Researcher: A methionine on a loop of the target, a DUF1934 domain-containing protein from Oscillospiraceae, meets one helix of our 67-residue minibinder, while the other helix lies across the target's strands.

The target is: MEERYIITVIGKQTVDGESDKIEVFTAGDMTVEDGRITITYPEYPEDRPELKTETTVTLENGVLSIDRQGEMSSHLILEKGKRHECLYNTPMGQMFIGIFTDDIKVDLDEHGGAITAAYQLDFNRTVVSYNEFYISVKEK

The starting binder is: SREEILRALREAMEPLSERLAVLQERAERGEASPEDEEEIERIKGMLAYLAIKYDFVLRMAQRRRRQ

A model of the two together, with the target as the first chain:
């Protein structure tokens, strides 16, 4: 709705021993209702702004969900010490990717803060990547 | 360039997706051999690997727009 917050996202991914990082700095929003925190923000492709991605990060009862809707779509479920199967919808079709969450740290309330998570992505239980996710929220 | 990487990943995924579709249709007709089933799983693994990389590279592109 209104973009009342500044959102910073840092993602790290390691595949075959090689690491890459992304950084997102954008405006977004956050709501807190009944123990559920919801953060929303858009991402725009450099050369195709009409193909924006809407990202929703939800934290409830120790479960962190990351929903991305755009050229690719996915709904990642991160729960410390557990594996979830997540559906990836790509231009080339659907596939199931496993996600095992090593850790989630939360220091966030209705005024802002941060969440970090460390997790692994696998196919058929063979690890493909190691990932770190950081998101911070600051009032404008 | 990032767009060149995305293009290369799509080009790698496309023939795998086409082959997978042929094999899956064969399996739906009850005509898949054990070798076909092994190839299906191998292709799914390759597509998963490529899709995980594609998703991450796509996010890198969006970072640059905000600068």
């Amino acid at each position: 709705m209104e973009e009342r917050y500044i959102i910073t996202v840092i993602g790290k991914q390691t595949v075959d021993g090689e690491s890459d990082k992304i950084e997102v700095f954008t405006a977004g929003d956050m709501t807190v209702e009944d123990g559920r925190i919801t953060i929303t923000y858009p991402e725009y492709p450099e050369d195709r702004p009409e193909l924006k991605t809407e990202t929703t990060v939800t934290l409830e009862n120790g479960v962190l969900s990351i929903d991305r809707q755009g050229e690719m779509s996915s709904h990642l479920i991160l729960e410390k010490g557990k594996r979830h199967e997540c559906l990836y919808n790509t231009p080339m079709g659907q596939m199931f990717i496993g996600i095992f969450t090593d850790d989630i740290k939360v220091d966030l309330d209705e005024h802002g803060g941060a969440i970090t998570a460390a997790y692994q992505l696998d196919f058929n239980r063979t690890v493909v990547s190691y990932n770190e996710f950081y998101i911070s929220v600051k009032e404008k | 360039s990032r767009e060149e990487i995305l293009r290369a990943l799509r080009e790698a995924m496309e023939p795998l997706s086409e082959r997978l579709a042929v094999l899956q249709e064969r399996a739906e007709r009850g005509e898949a051999s054990p070798e076909d089933e092994e190839e299906i799983e191998r292709i799914k693994g390759m597509l998963a690997y490529l899709a995980i990389k594609y998703d991450f590279v796509l996010r890198m592109a969006q970072r640059r727009r905000r600068q």

Modeller: That is the target's Met92. The structures and outcomes here are all computed, by comparing predicted interfaces, and none is measured.

Researcher: The binder's Glu3 sits near the target's like-charged Asp47, and its Phe56, in the second helix, rests on target strand residues including Gln13 and Ile22. How would glutamate 3 to alanine with phenylalanine 56 to tyrosine change the interaction?

Modeller: It is predicted to weaken it. Tyrosine hydrogen-bonds to the target's backbone at Gly11, Gln13 and Asp20, and alanine removes a repulsion, so these contacts don't explain the loss. The start remains the working design.

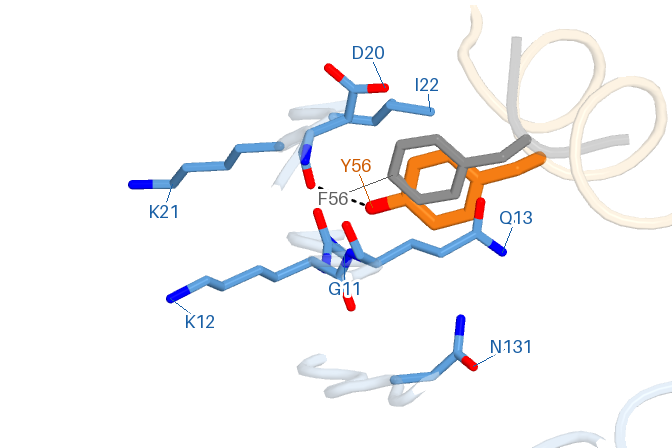
Phenylalanine 56 to tyrosine near the target's Gln13, Asp20 and Ile22, with the old side chain gray, the new orange and target residues blue. Throughout, dashed lines are the polar contacts of just the one model drawn; the text counts only contacts that most of the models share.

Researcher: Ile52, in the binder's second helix, touches the target's Ile97, Leu121 and Val128. What does isoleucine 52 to threonine do to recognition?

Modeller: Predicted recognition suffers badly, and no reliable complex emerges. Threonine probably pays for burying a hydroxyl among hydrocarbon side chains.

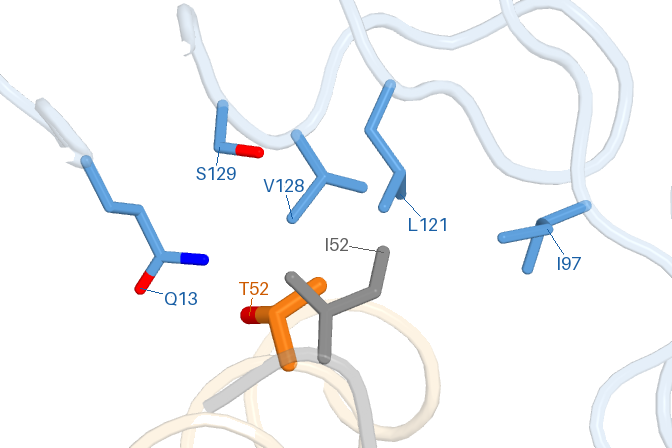
Isoleucine 52 to threonine beside the target's Ile97, Leu121 and Val128.

Researcher: With isoleucine 52 to leucine at that patch, plus arginine 2 to glutamine, where arginine grazes the target's Asp47, is the binder less sticky?

Modeller: Yes, less sticky in the prediction. Leucine also reaches the target's Tyr88 and Met95, and glutamine bonds to its Glu46 backbone, but the binder's Tyr49 loses a hydrogen bond to the target's Asp16. Leucine's shape may shift the helix, though either replacement could be responsible.

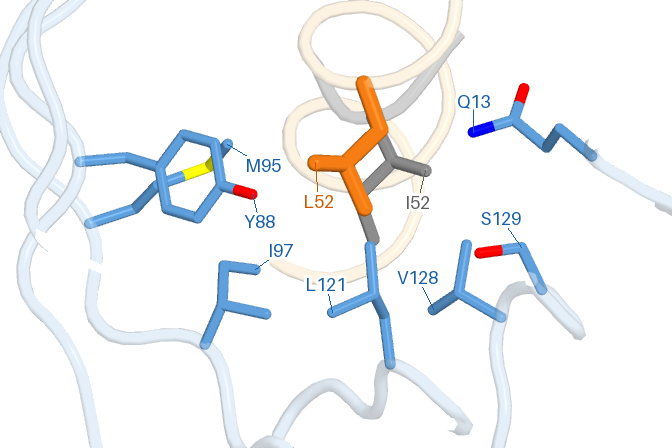
Isoleucine 52 to leucine among the target's Tyr88, Met95, Ile97, Leu121 and Val128.

Researcher: In the second helix, the binder's Leu47 skims the target's Met95, and its Leu58 leans on the target's Glu71. Is leucine 47 to valine with leucine 58 to methionine an upgrade or a downgrade?

Modeller: A predicted downgrade. Valine settles against Met95, but the new methionine hardly reaches Glu71. That loss may outweigh the gain.

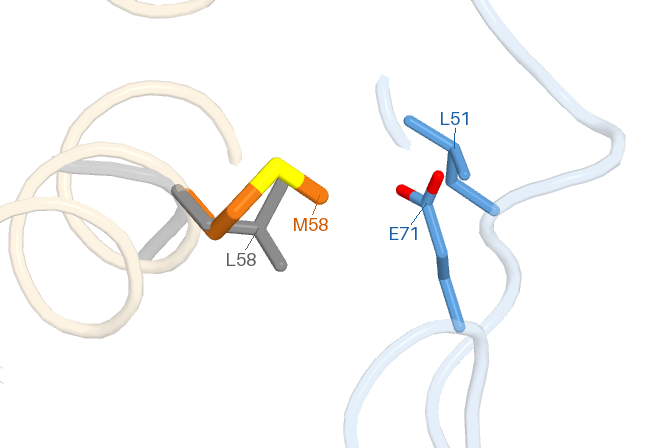
Leucine 58 to methionine near the target's Leu51 and Glu71.

Researcher: The binder's Ala48, in the same helix, meets the target's Phe123. Does alanine 48 to phenylalanine enhance affinity?

Modeller: No, predicted affinity is greatly diminished, with no dependable placement of the binder. The ring is probably too bulky where the helix runs so close to the target.

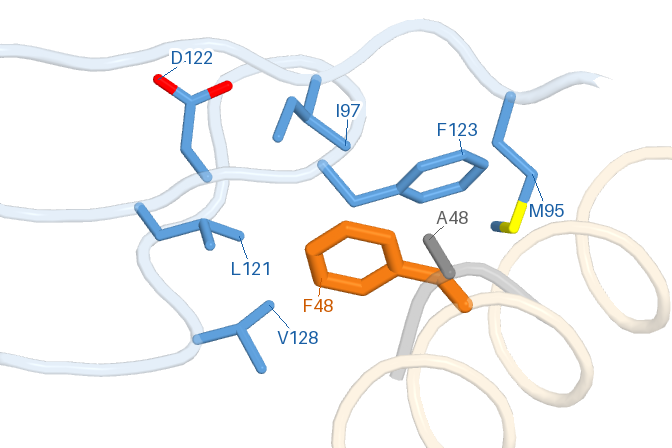
Alanine 48 to phenylalanine near the target's Met95, Ile97 and Phe123.

Researcher: How about alanine 48 to methionine, again facing the target's Phe123, with phenylalanine 56 to valine over its Gln13 and Ile22?

Modeller: That is expected to weaken binding sharply, leaving the arrangement uncertain. Methionine may crowd its site, or valine may cover too little of the strands.

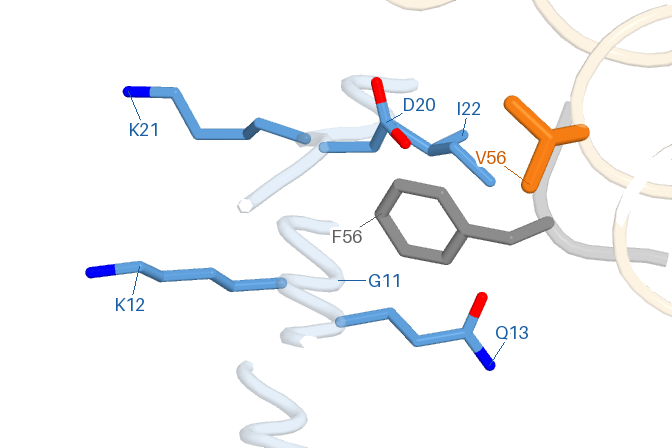
Phenylalanine 56 to valine beside the target's Gln13, Asp20 and Ile22.

Researcher: The binder's Lys44, in the second helix, touches the target's Phe123, and Gln62, in the binder's tail, touches target residues Glu43 to Pro45. How do lysine 44 to isoleucine and glutamine 62 to leucine affect recognition?

Modeller: It suffers severely in the model, which finds no convincing fit. Both remove polar groups that may suit partly exposed positions, but their effects can't be separated.

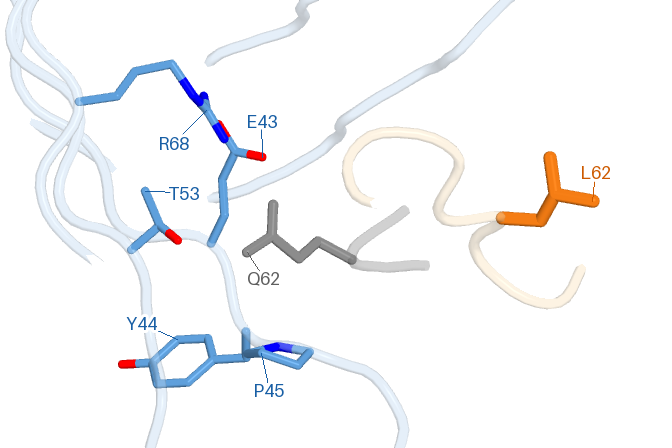
Glutamine 62 to leucine, overlaid on the earlier pose, near the target's Glu43, Tyr44 and Pro45.

Researcher: Arg10, in the binder's first helix, only brushes the target's Glu71. With arginine 10 to tyrosine, is the binder less sticky?

Modeller: No, it is predicted to be stickier, and this becomes the working design. Tyrosine lies against the target's Pro91 and Met92, and the binder's Tyr54 also reaches Pro91, though it loses its hydrogen bond to Glu71. A flat ring likely suits this nonpolar loop better than a flexible, charged chain.

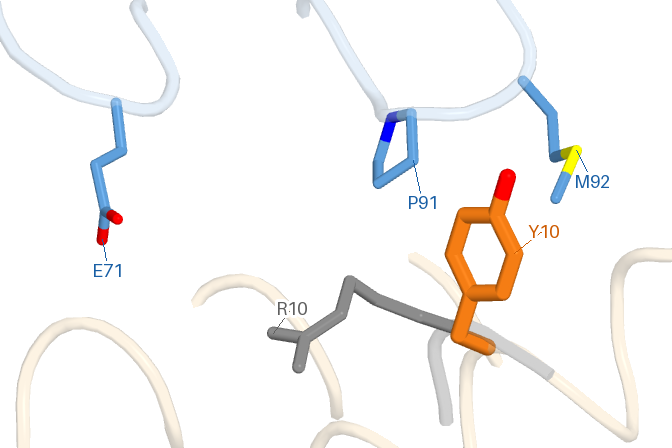
Arginine 10 to tyrosine near the target's Glu71, Pro91 and Met92.

Researcher: The binder's Lys53, in the second helix, rests on the target's Val15. Is lysine 53 to tyrosine an upgrade?

Modeller: A large predicted downgrade, without a trustworthy complex. The ring may not fit where lysine can bend, and losing a positive charge near the target's Asp20 could also matter.

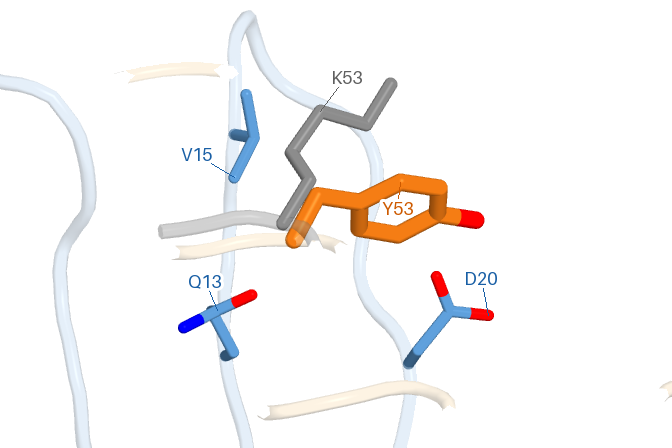
Lysine 53 to tyrosine near the target's Gln13, Val15 and Asp20.

Researcher: The binder's Tyr49 contacts the target's Val15 and Asp16, and its Phe56 still covers the strands. Does tyrosine 49 to glycine with phenylalanine 56 to proline enhance affinity?

Modeller: No, expected affinity falls steeply and the binder finds no settled position. Two aromatic contacts disappear, and both newcomers tend to destabilise helices.

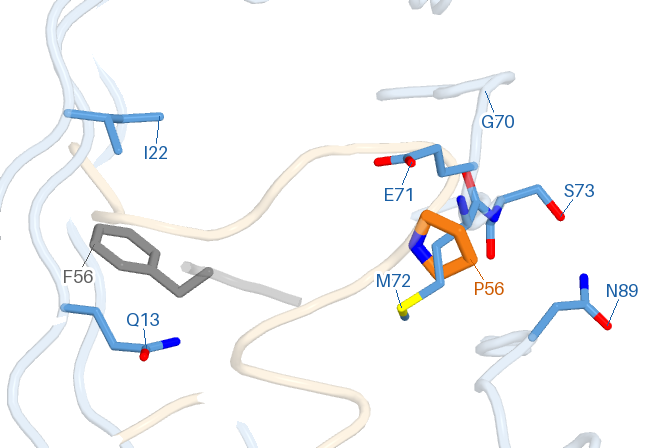
Phenylalanine 56 to proline, overlaid on the earlier pose, with the target's Gln13, Ile22 and Met72.

Researcher: The binder's Gln62 now lies against the target's Glu46. How would glutamine 62 to arginine change the interaction?

Modeller: It likely wouldn't, by the prediction. Arginine keeps that contact but forms no salt bridge, so its charge seems to add little. Glutamine stays.

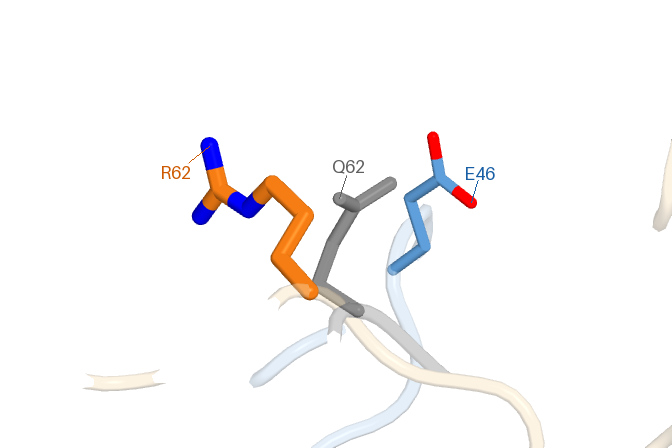
Glutamine 62 to arginine beside the target's Glu46.

Researcher: Met13, in the binder's first helix, presses on the target's Met92. What does methionine 13 to valine do to recognition?

Modeller: Modelled recognition suffers greatly, and the docking becomes unreliable. Valine is shorter and less comfortable in a helix, so it probably cannot maintain that contact.

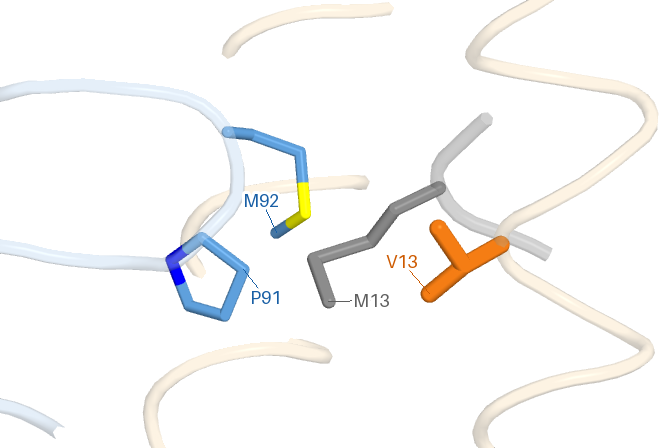
Methionine 13 to valine near the target's Pro91 and Met92.

Researcher: The binder's Ser17 also touches the target's Met92, and its Ile52 still occupies the Leu121 patch. With serine 17 to valine and isoleucine 52 to histidine, is it less sticky?

Modeller: Yes, far less in the prediction, with no credible bound arrangement. A polar ring in that oily patch is a plausible cause, though valine may contribute.

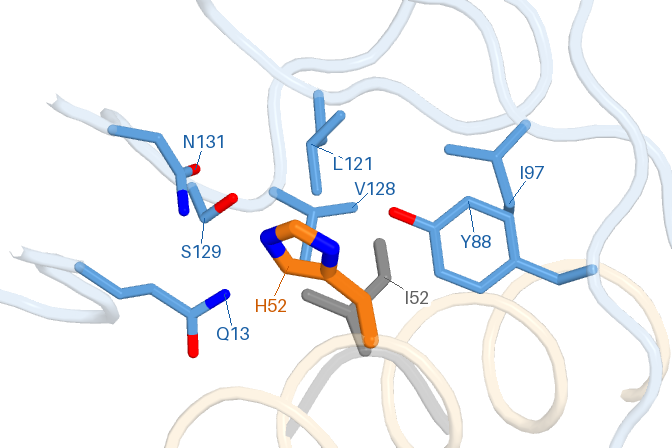
Isoleucine 52 to histidine, overlaid on the earlier pose, among the target's Ile97, Leu121 and Val128.

Researcher: Glu37, in the binder's second helix, has no lasting target contact, and its tail residue Arg63 grazes the target's Lys21 and Glu23. Is glutamate 37 to leucine with arginine 63 to isoleucine an upgrade or a downgrade?

Modeller: Neither; a predicted sideways move, and not kept. Leucine makes no steady contact and isoleucine just skims Glu23, so little seems at stake.

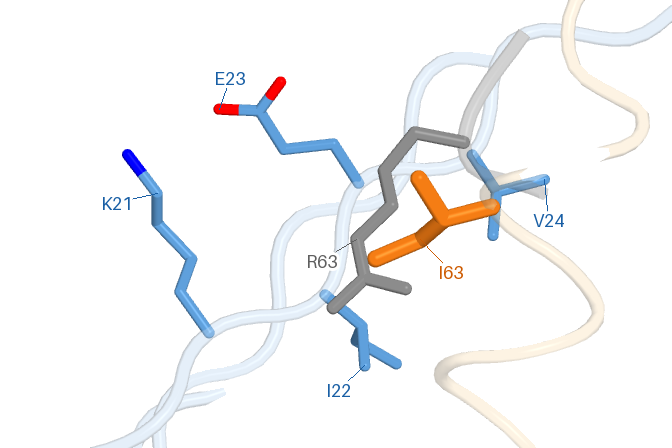
Arginine 63 to isoleucine near the target's Lys21 and Glu23.

Researcher: The binder's Glu41, in the second helix, lightly touches the target's Phe123 and Asn124. Does glutamate 41 to lysine, with isoleucine 52 to leucine at the Leu121 patch, enhance affinity?

Modeller: No, computed affinity is much diminished, and no clear binding mode remains. Leucine here appears in two losing pairs, which suggests a poor fit, but the charge reversal could also hurt.

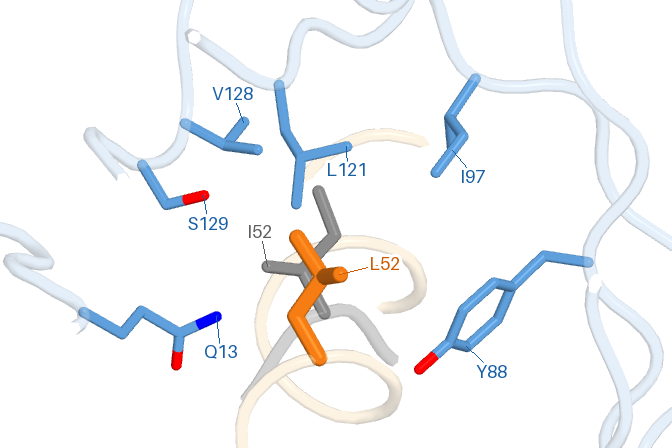
Isoleucine 52 to leucine near the target's Ile97, Leu121 and Val128.

Researcher: The binder's Ala48 meets the target's Phe123, and its Asp55, two helical turns along, meets the target's Met72 and Tyr88. How would alanine 48 to valine with aspartate 55 to glutamate change the interaction?

Modeller: It is predicted to strengthen it, and both enter the working design. Valine adds contacts with the target's Met95 and Ile97, apparently filling space without the reach of phenylalanine or methionine. Glutamate, a carbon longer than aspartate, forms a salt bridge with the target's Arg68 and a hydrogen bond to Tyr88. Either or both could account for the gain.

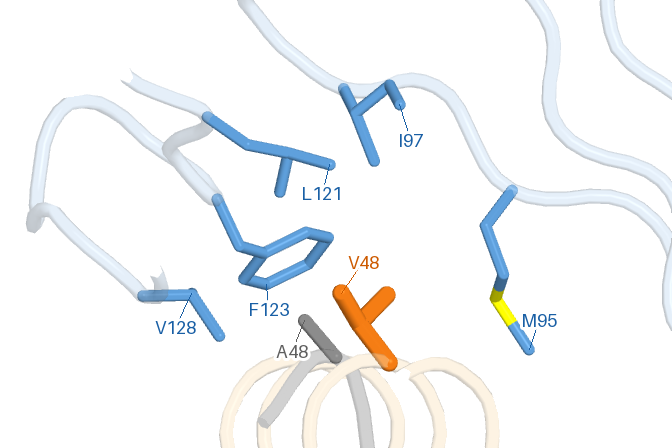
Alanine 48 to valine among the target's Met95, Ile97 and Phe123.

Researcher: The binder's Ile52 now touches the target's Tyr88, Leu121 and Val128, while its tail residue Arg66 brushes the target's Phe25. How do isoleucine 52 to valine and arginine 66 to serine affect recognition?

Modeller: Predicted recognition improves, and both are kept. Valine holds the same contacts, with isoleucine's branching and without threonine's hydroxyl. Serine makes only glancing contacts, but the binder's Arg65 gains a hydrogen bond to the target's Thr26, so the benefit may also come from the tail.

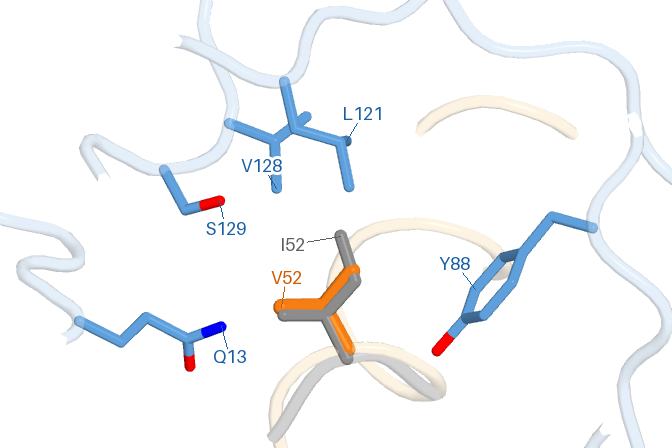
Isoleucine 52 to valine beside the target's Tyr88, Leu121 and Val128.

Researcher: The binder's Leu47 now contacts the target's Met92 and Met95, and its Met60, ending the second helix, contacts the target's Asp20 and Ile22. With leucine 47 to isoleucine and methionine 60 to leucine, is it less sticky?

Modeller: Yes, according to the prediction. Both keep their partners and isoleucine adds the target's Thr90, but the binder's Tyr10 and Glu14 lose Met92. Branching near the backbone at 47 may disturb the packing, though neither this step nor the earlier valine one isolates that.

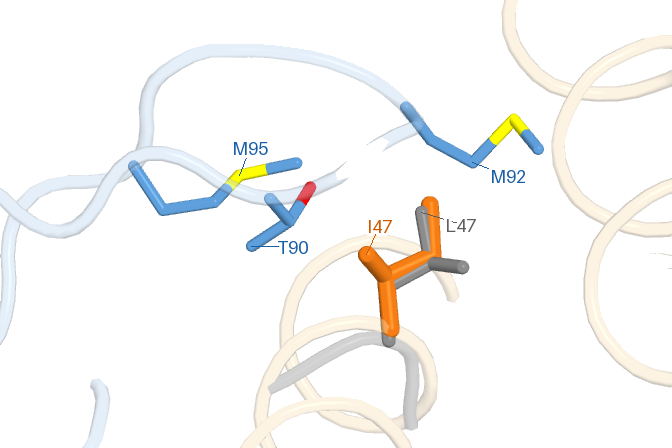
Leucine 47 to isoleucine near the target's Thr90, Met92 and Met95.

Researcher: Which design comes out best?

Modeller: The one carrying Tyr10, Val48, Val52, Glu55 and Ser66, predicted to bind far better than the start, with a confidently modelled interface.

Its sequence is: SREEILRALYEAMEPLSERLAVLQERAERGEASPEDEEEIERIKGMLVYLAVKYEFVLRMAQRRRSQ

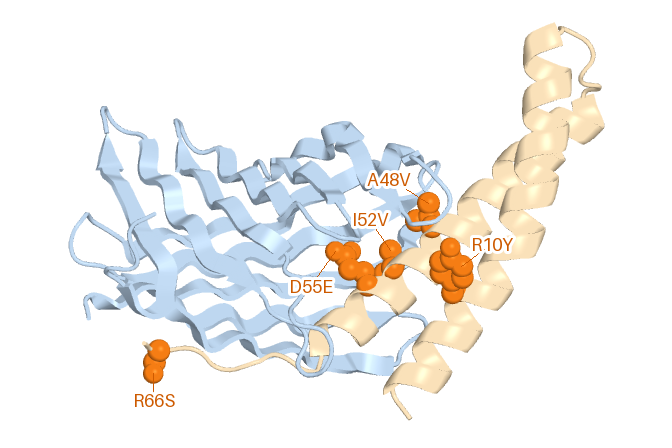
The final complex, with the target pale blue, the binder pale orange and side chains that differ from the start as orange spheres.

Researcher: So what does this target want from a binder?

Modeller: The predictions favor covering its Pro91 and Met92 loop with an aromatic ring at binder position 10 and methionine at 13. They favor compact, nonpolar valines at 48 and 52 against the target's patch from Met95 to Val128, and glutamate at 55 to reach its Arg68 and Tyr88, although these all arrive in paired replacements. The best model also retains the binder's Leu47, Tyr49, Lys53 and Phe56. The predictions argue against long or bulky side chains at 48, polar ones or leucine at 52, valine at 13, tyrosine at 53, and glycine or proline within the second helix.